The target is a type II toxin-antitoxin system toxin of the RelE/ParE family.

Target sequence: MLAEVRWTPFADSQYQALTRRFPRARAAIDGALRTIGVAGRQLPVAPNSGGLRTVETRRLASVPHLVLIFSEDSEGVFWVEEIRLLQRPAP

Starting nanobody (VHH), numbered sequentially rather than by an antibody scheme: QVQLVESGGGLVQAGGSLRLSCVVSGSIPSSSVMGWYRQAPGKQRELVAAIITEDNTLYVDSVKGRFTISKDNAKKTVYLQMNSLKPEDTADYFCNLIVYTYDSKSVWGQGTQVTVSS

This is the structural model for those sequences.
């Protein structure tokens, strides 16, 4: 089942700040959103998280490597709850 | 803006075939996923088949081996070839486009009825 993906107010504000600083992050985030919508239920729930799942963006030059933290509501809609930077510099 | 127009439904005997078409008007966003859904009387709408990427398709188990989803980019048309039709395939069939971006949107066609008689 292909799912709808929405944004919490907190994650939305992070998105706006990140994409202002790193405009190319938009494409990386779009790819992660598609993964959530197509296969999000197949991704494991993180232990002791209360139902949170994660997806990493593709690694792209000049873009921070990101993880999107998301949940599923009772109607089957996925919510992006938070974006975090994975601080792993390229060699 | 994007609009979807389905065609190709009708009445067919069990064991027969139909080919559904979905013509897309407007620009198709690059992050789009297209598929076919169906809704039988008294049931929830269910996914039948989807094209995720050029090389990645999905089918519900009940139609695997019988139905084929395909796309003609030049005609901006998505097809559902339905073979070995059964009475339980009777439903309203809907074309769908989902755009996975920051402002994700879903677009639906009007539907086309498929009726399979025994």
């Amino acid at each position: 089942m292909l799912a709808e993906v929405r944004w919490t107010p907190f994650a939305d504000s992070q998105y706006q700040a990140l994409t202002r600083r790193f405009p190319r992050a938009r494409a990386a985030i779009d790819g992660a959103l598609r993964t959530i919508g197509v296969a999000g239920r197949q991704l494991p729930v993180a232990p002791n998280s209360g139902g949170l799942r994660t997806v990493e963006t593709r690694r792209l030059a000049s873009v921070p490597h990101l993880v999107l933290i998301f949940s599923e509501d009772s109607e089957g809609v996925f919510w992006v709850e938070e974006i975090r930077l994975l601080q792993r510099p390229a060699p | 803006q994007v609009q979807l127009v389905e065609s190709g439904g009708g009445l067919v005997q069990a064991g027969g075939s139909l080919r559904l078409s979905c013509v897309v008007s407007g620009s198709i966003p690059s992050s789009s996923v297209m598929g076919w859904y169906r809704q039988a009387p008294g049931k929830q709408r269910e996914l039948v088949a989807a094209i995720i990427t050029e090389d990645n398709t999905l089918y519900v188990d009940s139609v695997k081996g019988r139905f084929t989803i395909s796309k003609d980019n030049a005609k901006k048309t998505v097809y559902l070839q339905m073979n070995s039709l059964k009475p339980e395939d009777t439903a309203d069939y809907f074309c769908n486009l989902i755009v996975y971006t920051y402002d994700s949107k879903s677009v639906w066609g009007q539907g086309t009825q498929v009726t399979v008689s025994s």

All structures and outcomes described here come from computation, and none from experiment.

## Mutant 1: D103R

D103R reverses a charge in the binder's CDR3, where the aspartate has no lasting contact with the target. Predicted affinity shows no real departure from the starting design, which remains the running best. The arginine finds no steady partner either, so the charge here probably matters little.

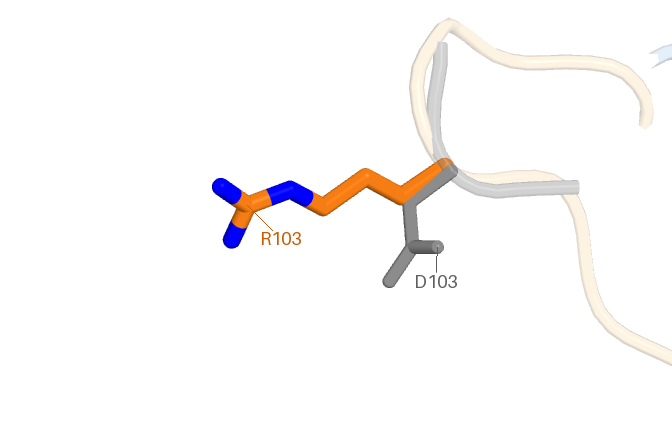
D103R, with no target residue near enough to draw; close-ups show the old side chain in gray, the new one in orange and target residues in blue. Here and below, any dashes link polar atoms that lie close in one sampled model; only those that persist from model to model count as bonds in the text.

## Mutant 2: Y100E

Y100E replaces a CDR3 tyrosine that hydrogen-bonds to the backbone of target A3 and rests against V5, L33, R34 and G37. Modelling estimates that the edit greatly diminishes binding, and it is dropped. The mutant cannot be placed on the target with confidence. A charged carboxylate is presumably a poor substitute for a ring among largely nonpolar neighbours.

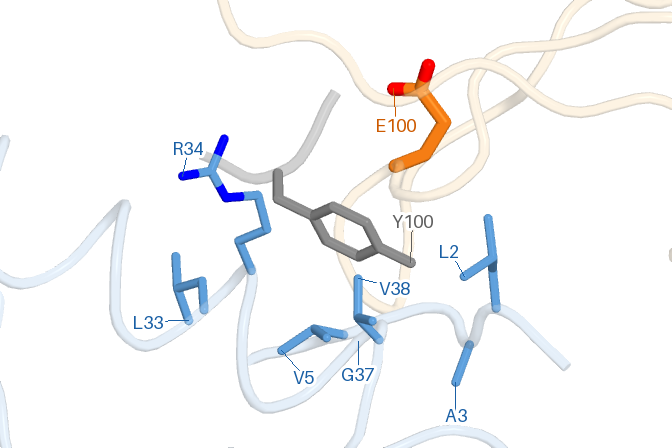
Y100E overlaid on the earlier design's pose, with target L2, A3, V5, L33, R34, G37 and V38.

## Mutant 3: Y100R

Y100R puts a positive charge in place of the same tyrosine, which bridges target A3 and the helix carrying L33 and R34. Should this edit be made, recognition of the target is expected to deteriorate sharply, so Y100 stays. No reliable binding geometry emerges. With both charges disfavoured, the site seems to need something particular to tyrosine.

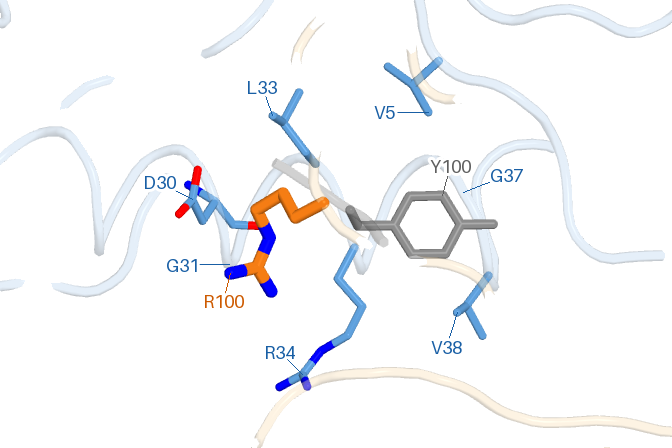
Y100R overlaid on the earlier design's pose, with target V5, D30, G31, L33, R34, G37 and V38.

## Mutant 4: Y100I

Y100I substitutes a branched hydrocarbon for the ring lying against target V5 and L33. The complex is likely far looser than with the running best, and the edit is set aside. Again the modelled placement is uncertain. Hydrophobicity alone appears insufficient, perhaps because isoleucine lacks the reach, flat face and hydroxyl of tyrosine.

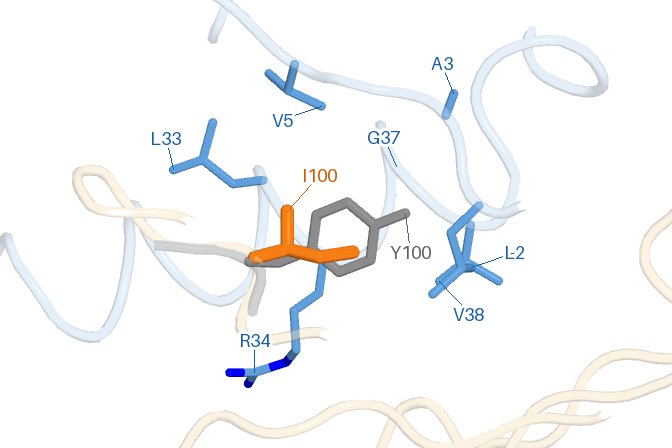
Y100I among target L2, A3, V5, L33, R34, G37 and V38.

## Mutant 5: S30K

S30K lengthens a CDR1 serine that only grazes target R34. The affinity prediction is essentially that of the running best, which stands. Lysine makes the same glancing contact, and its charge can probably stay in solvent, clear of the arginine.

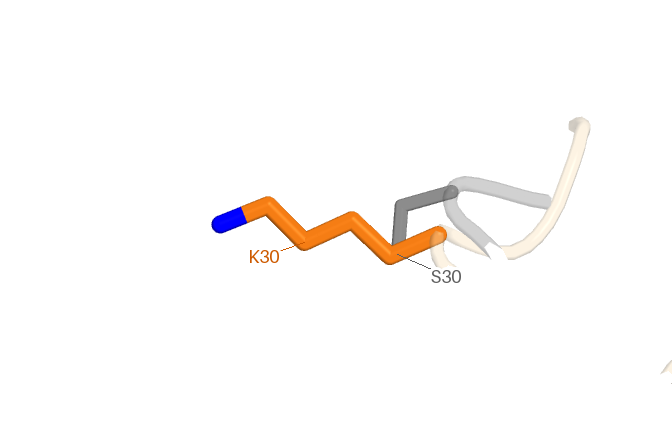
S30K, with no target residue close enough to be drawn.

## Mutant 6: I98K

I98K introduces a charge at a CDR3 position where isoleucine leans on target L2. The model estimates that the edit boosts binding, and this mutant becomes the running best.

K98 lies against target E4 and forms a salt bridge with it. Other contacts appear too: the backbone of binder S30 hydrogen-bonds to target R34, binder S31 meets target D30, and binder A50 meets target L2. Lysine plausibly suits the site because its long chain can pack while its tip pairs with the acid, though the contacts gained elsewhere may contribute.

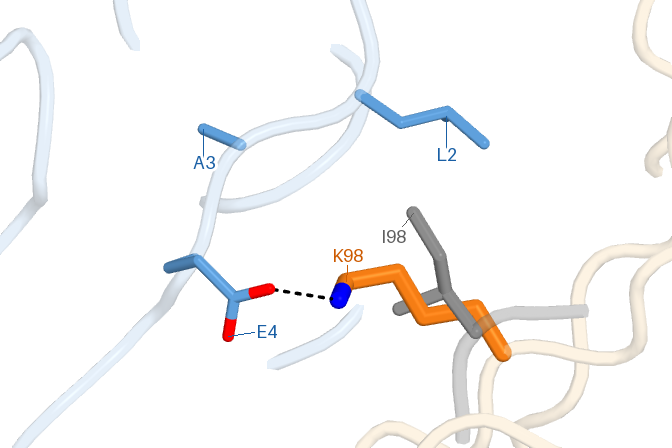
I98K beside target L2, A3 and E4.

## Mutant 7: Y102S

Y102S shortens a CDR3 tyrosine that sits against target W7, D12 and Y15 and hydrogen-bonds to D12 and Q16. With this edit, recognition is predicted to deteriorate, so Y102 is retained. Serine keeps only the contact with Y15, and binder A50 parts from target L2. A hydroxyl this close to the backbone probably cannot reach the polar partners, and no ring remains to cover W7.

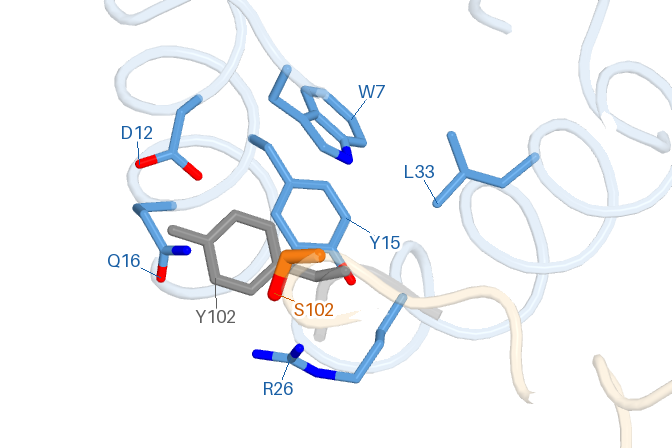
Y102S with target W7, D12, Y15, Q16, R26 and L33.

## Mutant 8: S106N

S106N alters a CDR3 serine that has no stable partner on the target. The resulting complex is likely no different in strength from that of the running best, and the edit is not carried forward. Asparagine brushes target E4, apparently too lightly to matter.

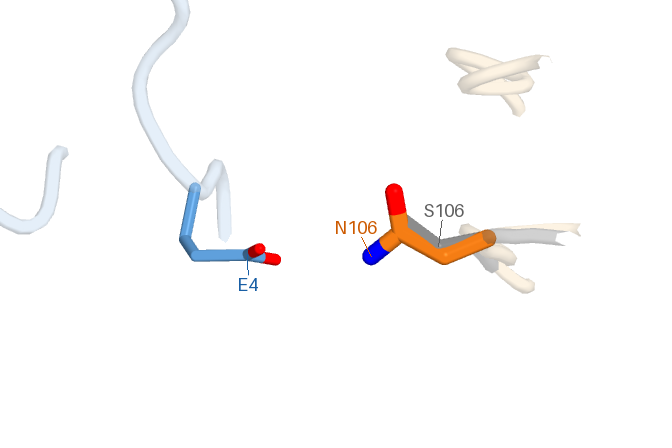
S106N near target E4.

## Mutant 9: Y100F

Y100F removes only the hydroxyl from the tyrosine that bonds to the backbone of target A3 and contacts V5, L33, R34 and G37. Predicted affinity shows a steep decline from the running best, which keeps its tyrosine.

Phenylalanine preserves the packing, and the backbone of binder I52 even gains a hydrogen bond to target R34, but the bond to A3 is gone. This points to the hydroxyl as a key part of the interaction. A backbone polar group shielded from water is costly to leave unpaired, which may be why the ring alone falls short.

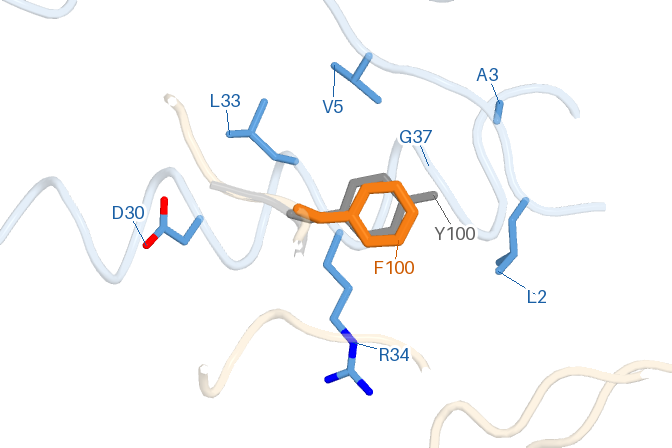
Y100F among target L2, A3, V5, D30, L33, R34 and G37.

## Mutant 10: K98F

K98F exchanges the lysine paired with target E4 for an aromatic residue. By the model's estimate, binding is greatly diminished, and K98 stays. Phenylalanine makes no persistent target contact. The backbone hydrogen bond from binder S30 to target R34 disappears, while one from binder I52 appears. The result supports the inference that charge pairing is worth more here than hydrophobic bulk.

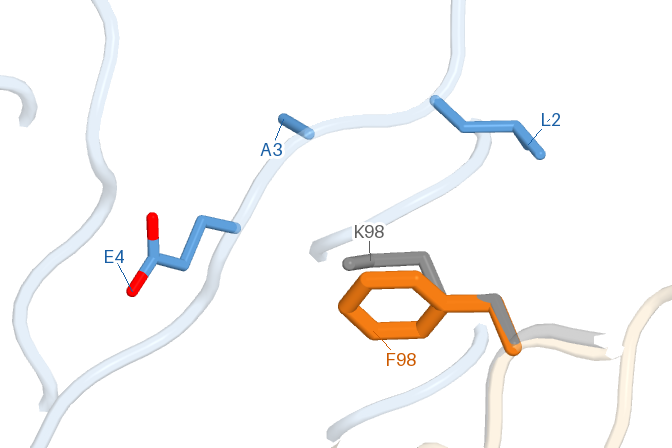
K98F beside target L2, A3 and E4.

## Mutant 11: S31N

S31N enlarges a CDR1 serine that nestles against target D30. Should it be made, recognition is expected to worsen, so the running best is unchanged. Asparagine still contacts D30, but neighbouring binder S30 loses its backbone hydrogen bond to target R34. The larger side chain may nudge the loop out of position.

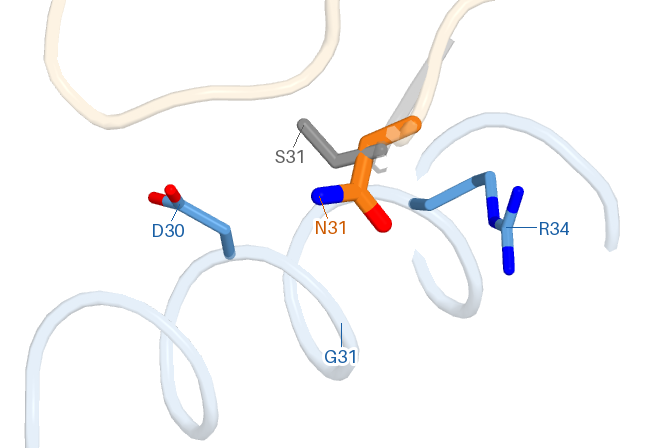
S31N with target D30, G31 and R34.

## Mutant 12: L58K

L58K replaces a CDR2 leucine in contact with target M1. The complex is likely about as tight as with the running best, and the edit is not adopted. Lysine only skims target M1 and V38. Since thinning the contact has so little effect, leucine was probably contributing only modestly.

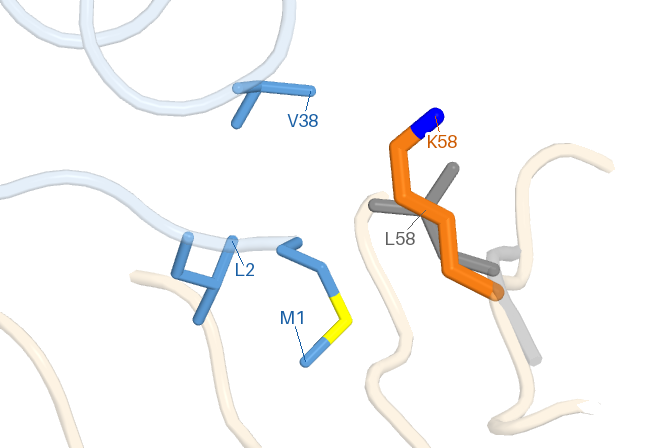
L58K near target M1, L2 and V38.

## Mutant 13: S31R

S31R places a long, positive side chain where serine meets target D30. The affinity forecast is a large decline from the running best, and the edit is discarded. The model yields no trustworthy arrangement of the complex. Although arginine could in principle pair with the aspartate, this result and that of S31N suggest there is little room for a larger residue.

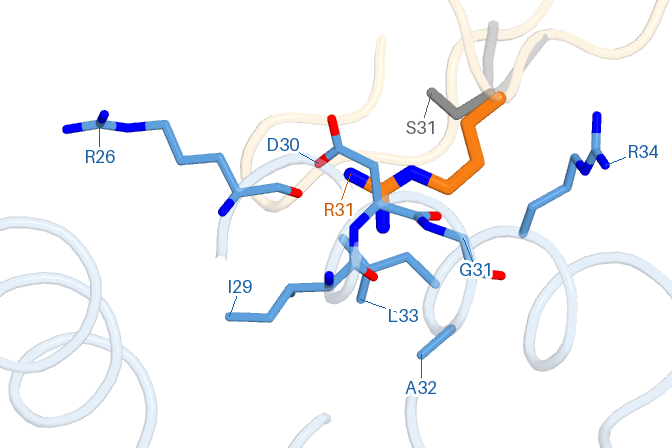
S31R overlaid on the earlier design's pose, with target R26 and I29 through R34.

## Mutant 14: L58W

L58W swaps the leucine touching target M1 for a broad aromatic ring. The calculation indicates stronger binding, and the mutant, now carrying I98K and L58W, becomes the running best. Tryptophan has the same partner, M1, so no new pairing explains the gain. Its indole may cover the flexible methionine more fully, as aromatic faces often associate well with this sulfur-bearing side chain.

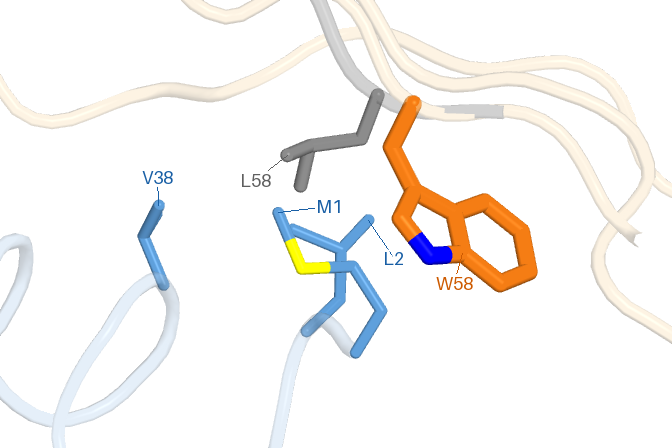
L58W near target M1, L2 and V38.

## Mutant 15: S32E

S32E adds an acid at a CDR1 position whose backbone hydrogen-bonds to target R34. If the edit is made, recognition is predicted to weaken, so S32 is kept.

Glutamate forms no salt bridge and hardly reaches R34. Binder S31 gains a backbone hydrogen bond to target R34, binder Y102 gains one to target D30, and binder Y100 packs against target A3. However, binder S31, V33 and L47 lose their packing with target D30, R34 and M1, respectively. The longer side chain seems to shift the interface into a poorer fit.

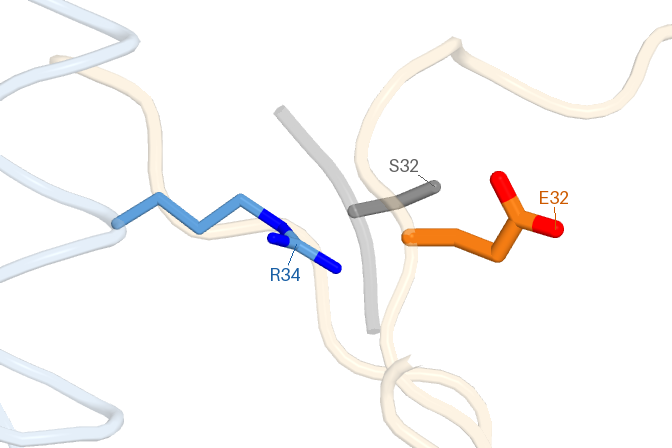
S32E beside target R34.

## Mutant 16: T57A

T57A trims a CDR2 threonine that makes no sustained contact with the target. The complex is likely tighter than with the running best, so T57A joins I98K and L58W in a new running best. Alanine does not engage the target either, and the contacts leave the gain unexplained. An indirect effect on adjacent binder W58 is conceivable but speculative.

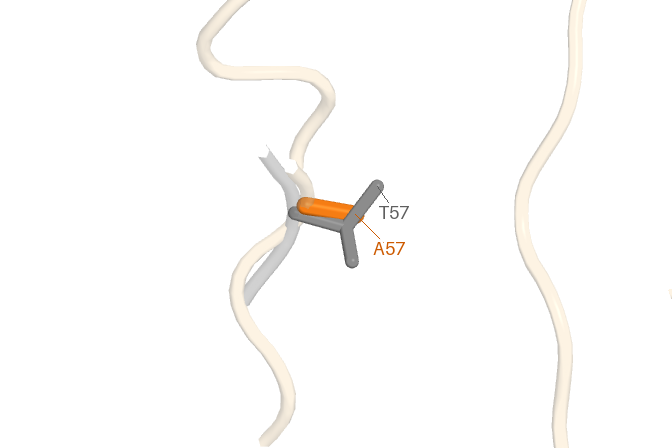
T57A, with no target residue within drawing distance.

## Mutant 17: Y100S

Y100S keeps a hydroxyl but removes the ring from the residue that bonds to target A3 and contacts V5, L33, R34 and G37. Computed affinity falls far below that of the running best, which stands. No dependable pose is found. Taken with Y100F, this suggests that both parts are needed, the ring to fill the site and hold the hydroxyl within reach of A3, and the hydroxyl to make the bond.

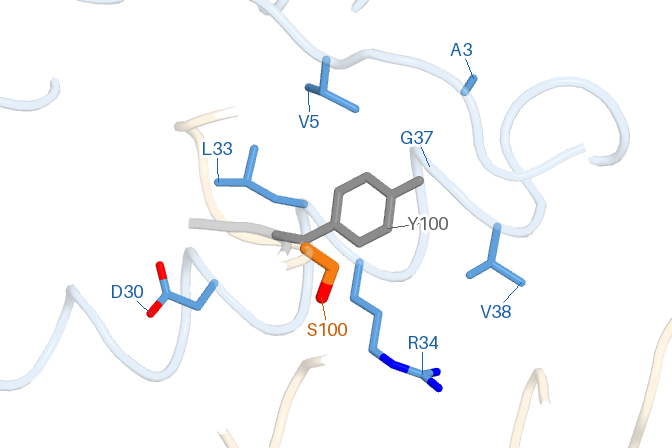
Y100S overlaid on the earlier design's pose, with target A3, V5, D30, L33, R34, G37 and V38.

## Mutant 18: S31D

S31D puts an acid in place of the serine next to target D30. The model estimates that binding drops markedly, and serine is retained. The new residue trades its D30 contact for a backbone hydrogen bond to target R34, and binder Y102 gains one to D30. Binder S32 and V33 lose their hold on R34, and binder K98 loses its salt bridge to target E4. Repulsion between the two aspartates may compound this position's apparent intolerance of larger residues.

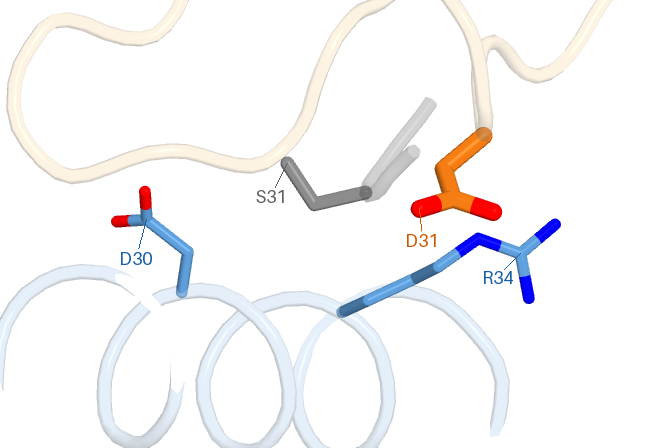
S31D with target D30 and R34.

## Mutant 19: T101K

T101K replaces a CDR3 threonine that rests on target D30. Should this edit be made, recognition is expected to deteriorate severely, and it is not kept. Lysine still touches D30 but forms no salt bridge, while binder S104 gains packing and a hydrogen bond with target E4. These contacts do not account for the loss. The branched threonine may help shape the loop between binder Y100 and Y102.

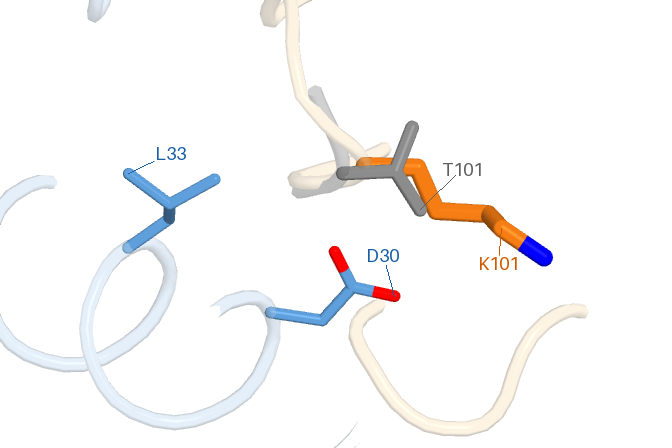
T101K with target D30 and L33.

## The resulting design

The overall best is mutant 16, which carries T57A, L58W and I98K. It is predicted to bind far better than the starting nanobody, and its interface is modelled with confidence.

Final sequence: QVQLVESGGGLVQAGGSLRLSCVVSGSIPSSSVMGWYRQAPGKQRELVAAIITEDNAWYVDSVKGRFTISKDNAKKTVYLQMNSLKPEDTADYFCNLKVYTYDSKSVWGQGTQVTVSS

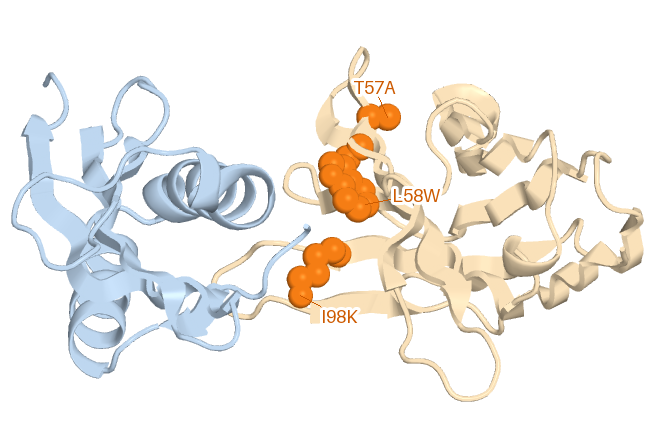
The whole final complex, with the target in pale blue, the binder in pale orange and the side chains changed by T57A, L58W and I98K as orange spheres.

## What this target wants from a binder

The predictions favor an interface carried by CDR3. Binder position 100 needs tyrosine, whose ring lies against target V5, L33, R34 and G37 while its hydroxyl bonds to the backbone of A3. A second tyrosine at 102 combines packing on target W7 and Y15 with hydrogen bonds to D12 and Q16. Threonine is preferred to lysine between them, and lysine at 98 supplies a salt bridge to target E4.

Around this core, the models favor small serines at binder positions 31 and 32, facing target D30 and R34. Nonpolar binder residues V33, L47, I52 and W58 cover the patch formed by target M1, L2 and V38, with tryptophan the best residue tried at 58. Alanine is favored at 57 for reasons the contacts do not reveal.

The predictions argue against replacing binder Y100, even with phenylalanine, against shrinking Y102, and against trading K98 for a hydrophobic residue. They also warn against choosing a charge merely because its opposite is nearby: S31R, S32E and T101K all look complementary, yet all weaken predicted binding. An added charge is favored only where the modelled side chain actually pairs with its partner, as binder K98 does with target E4.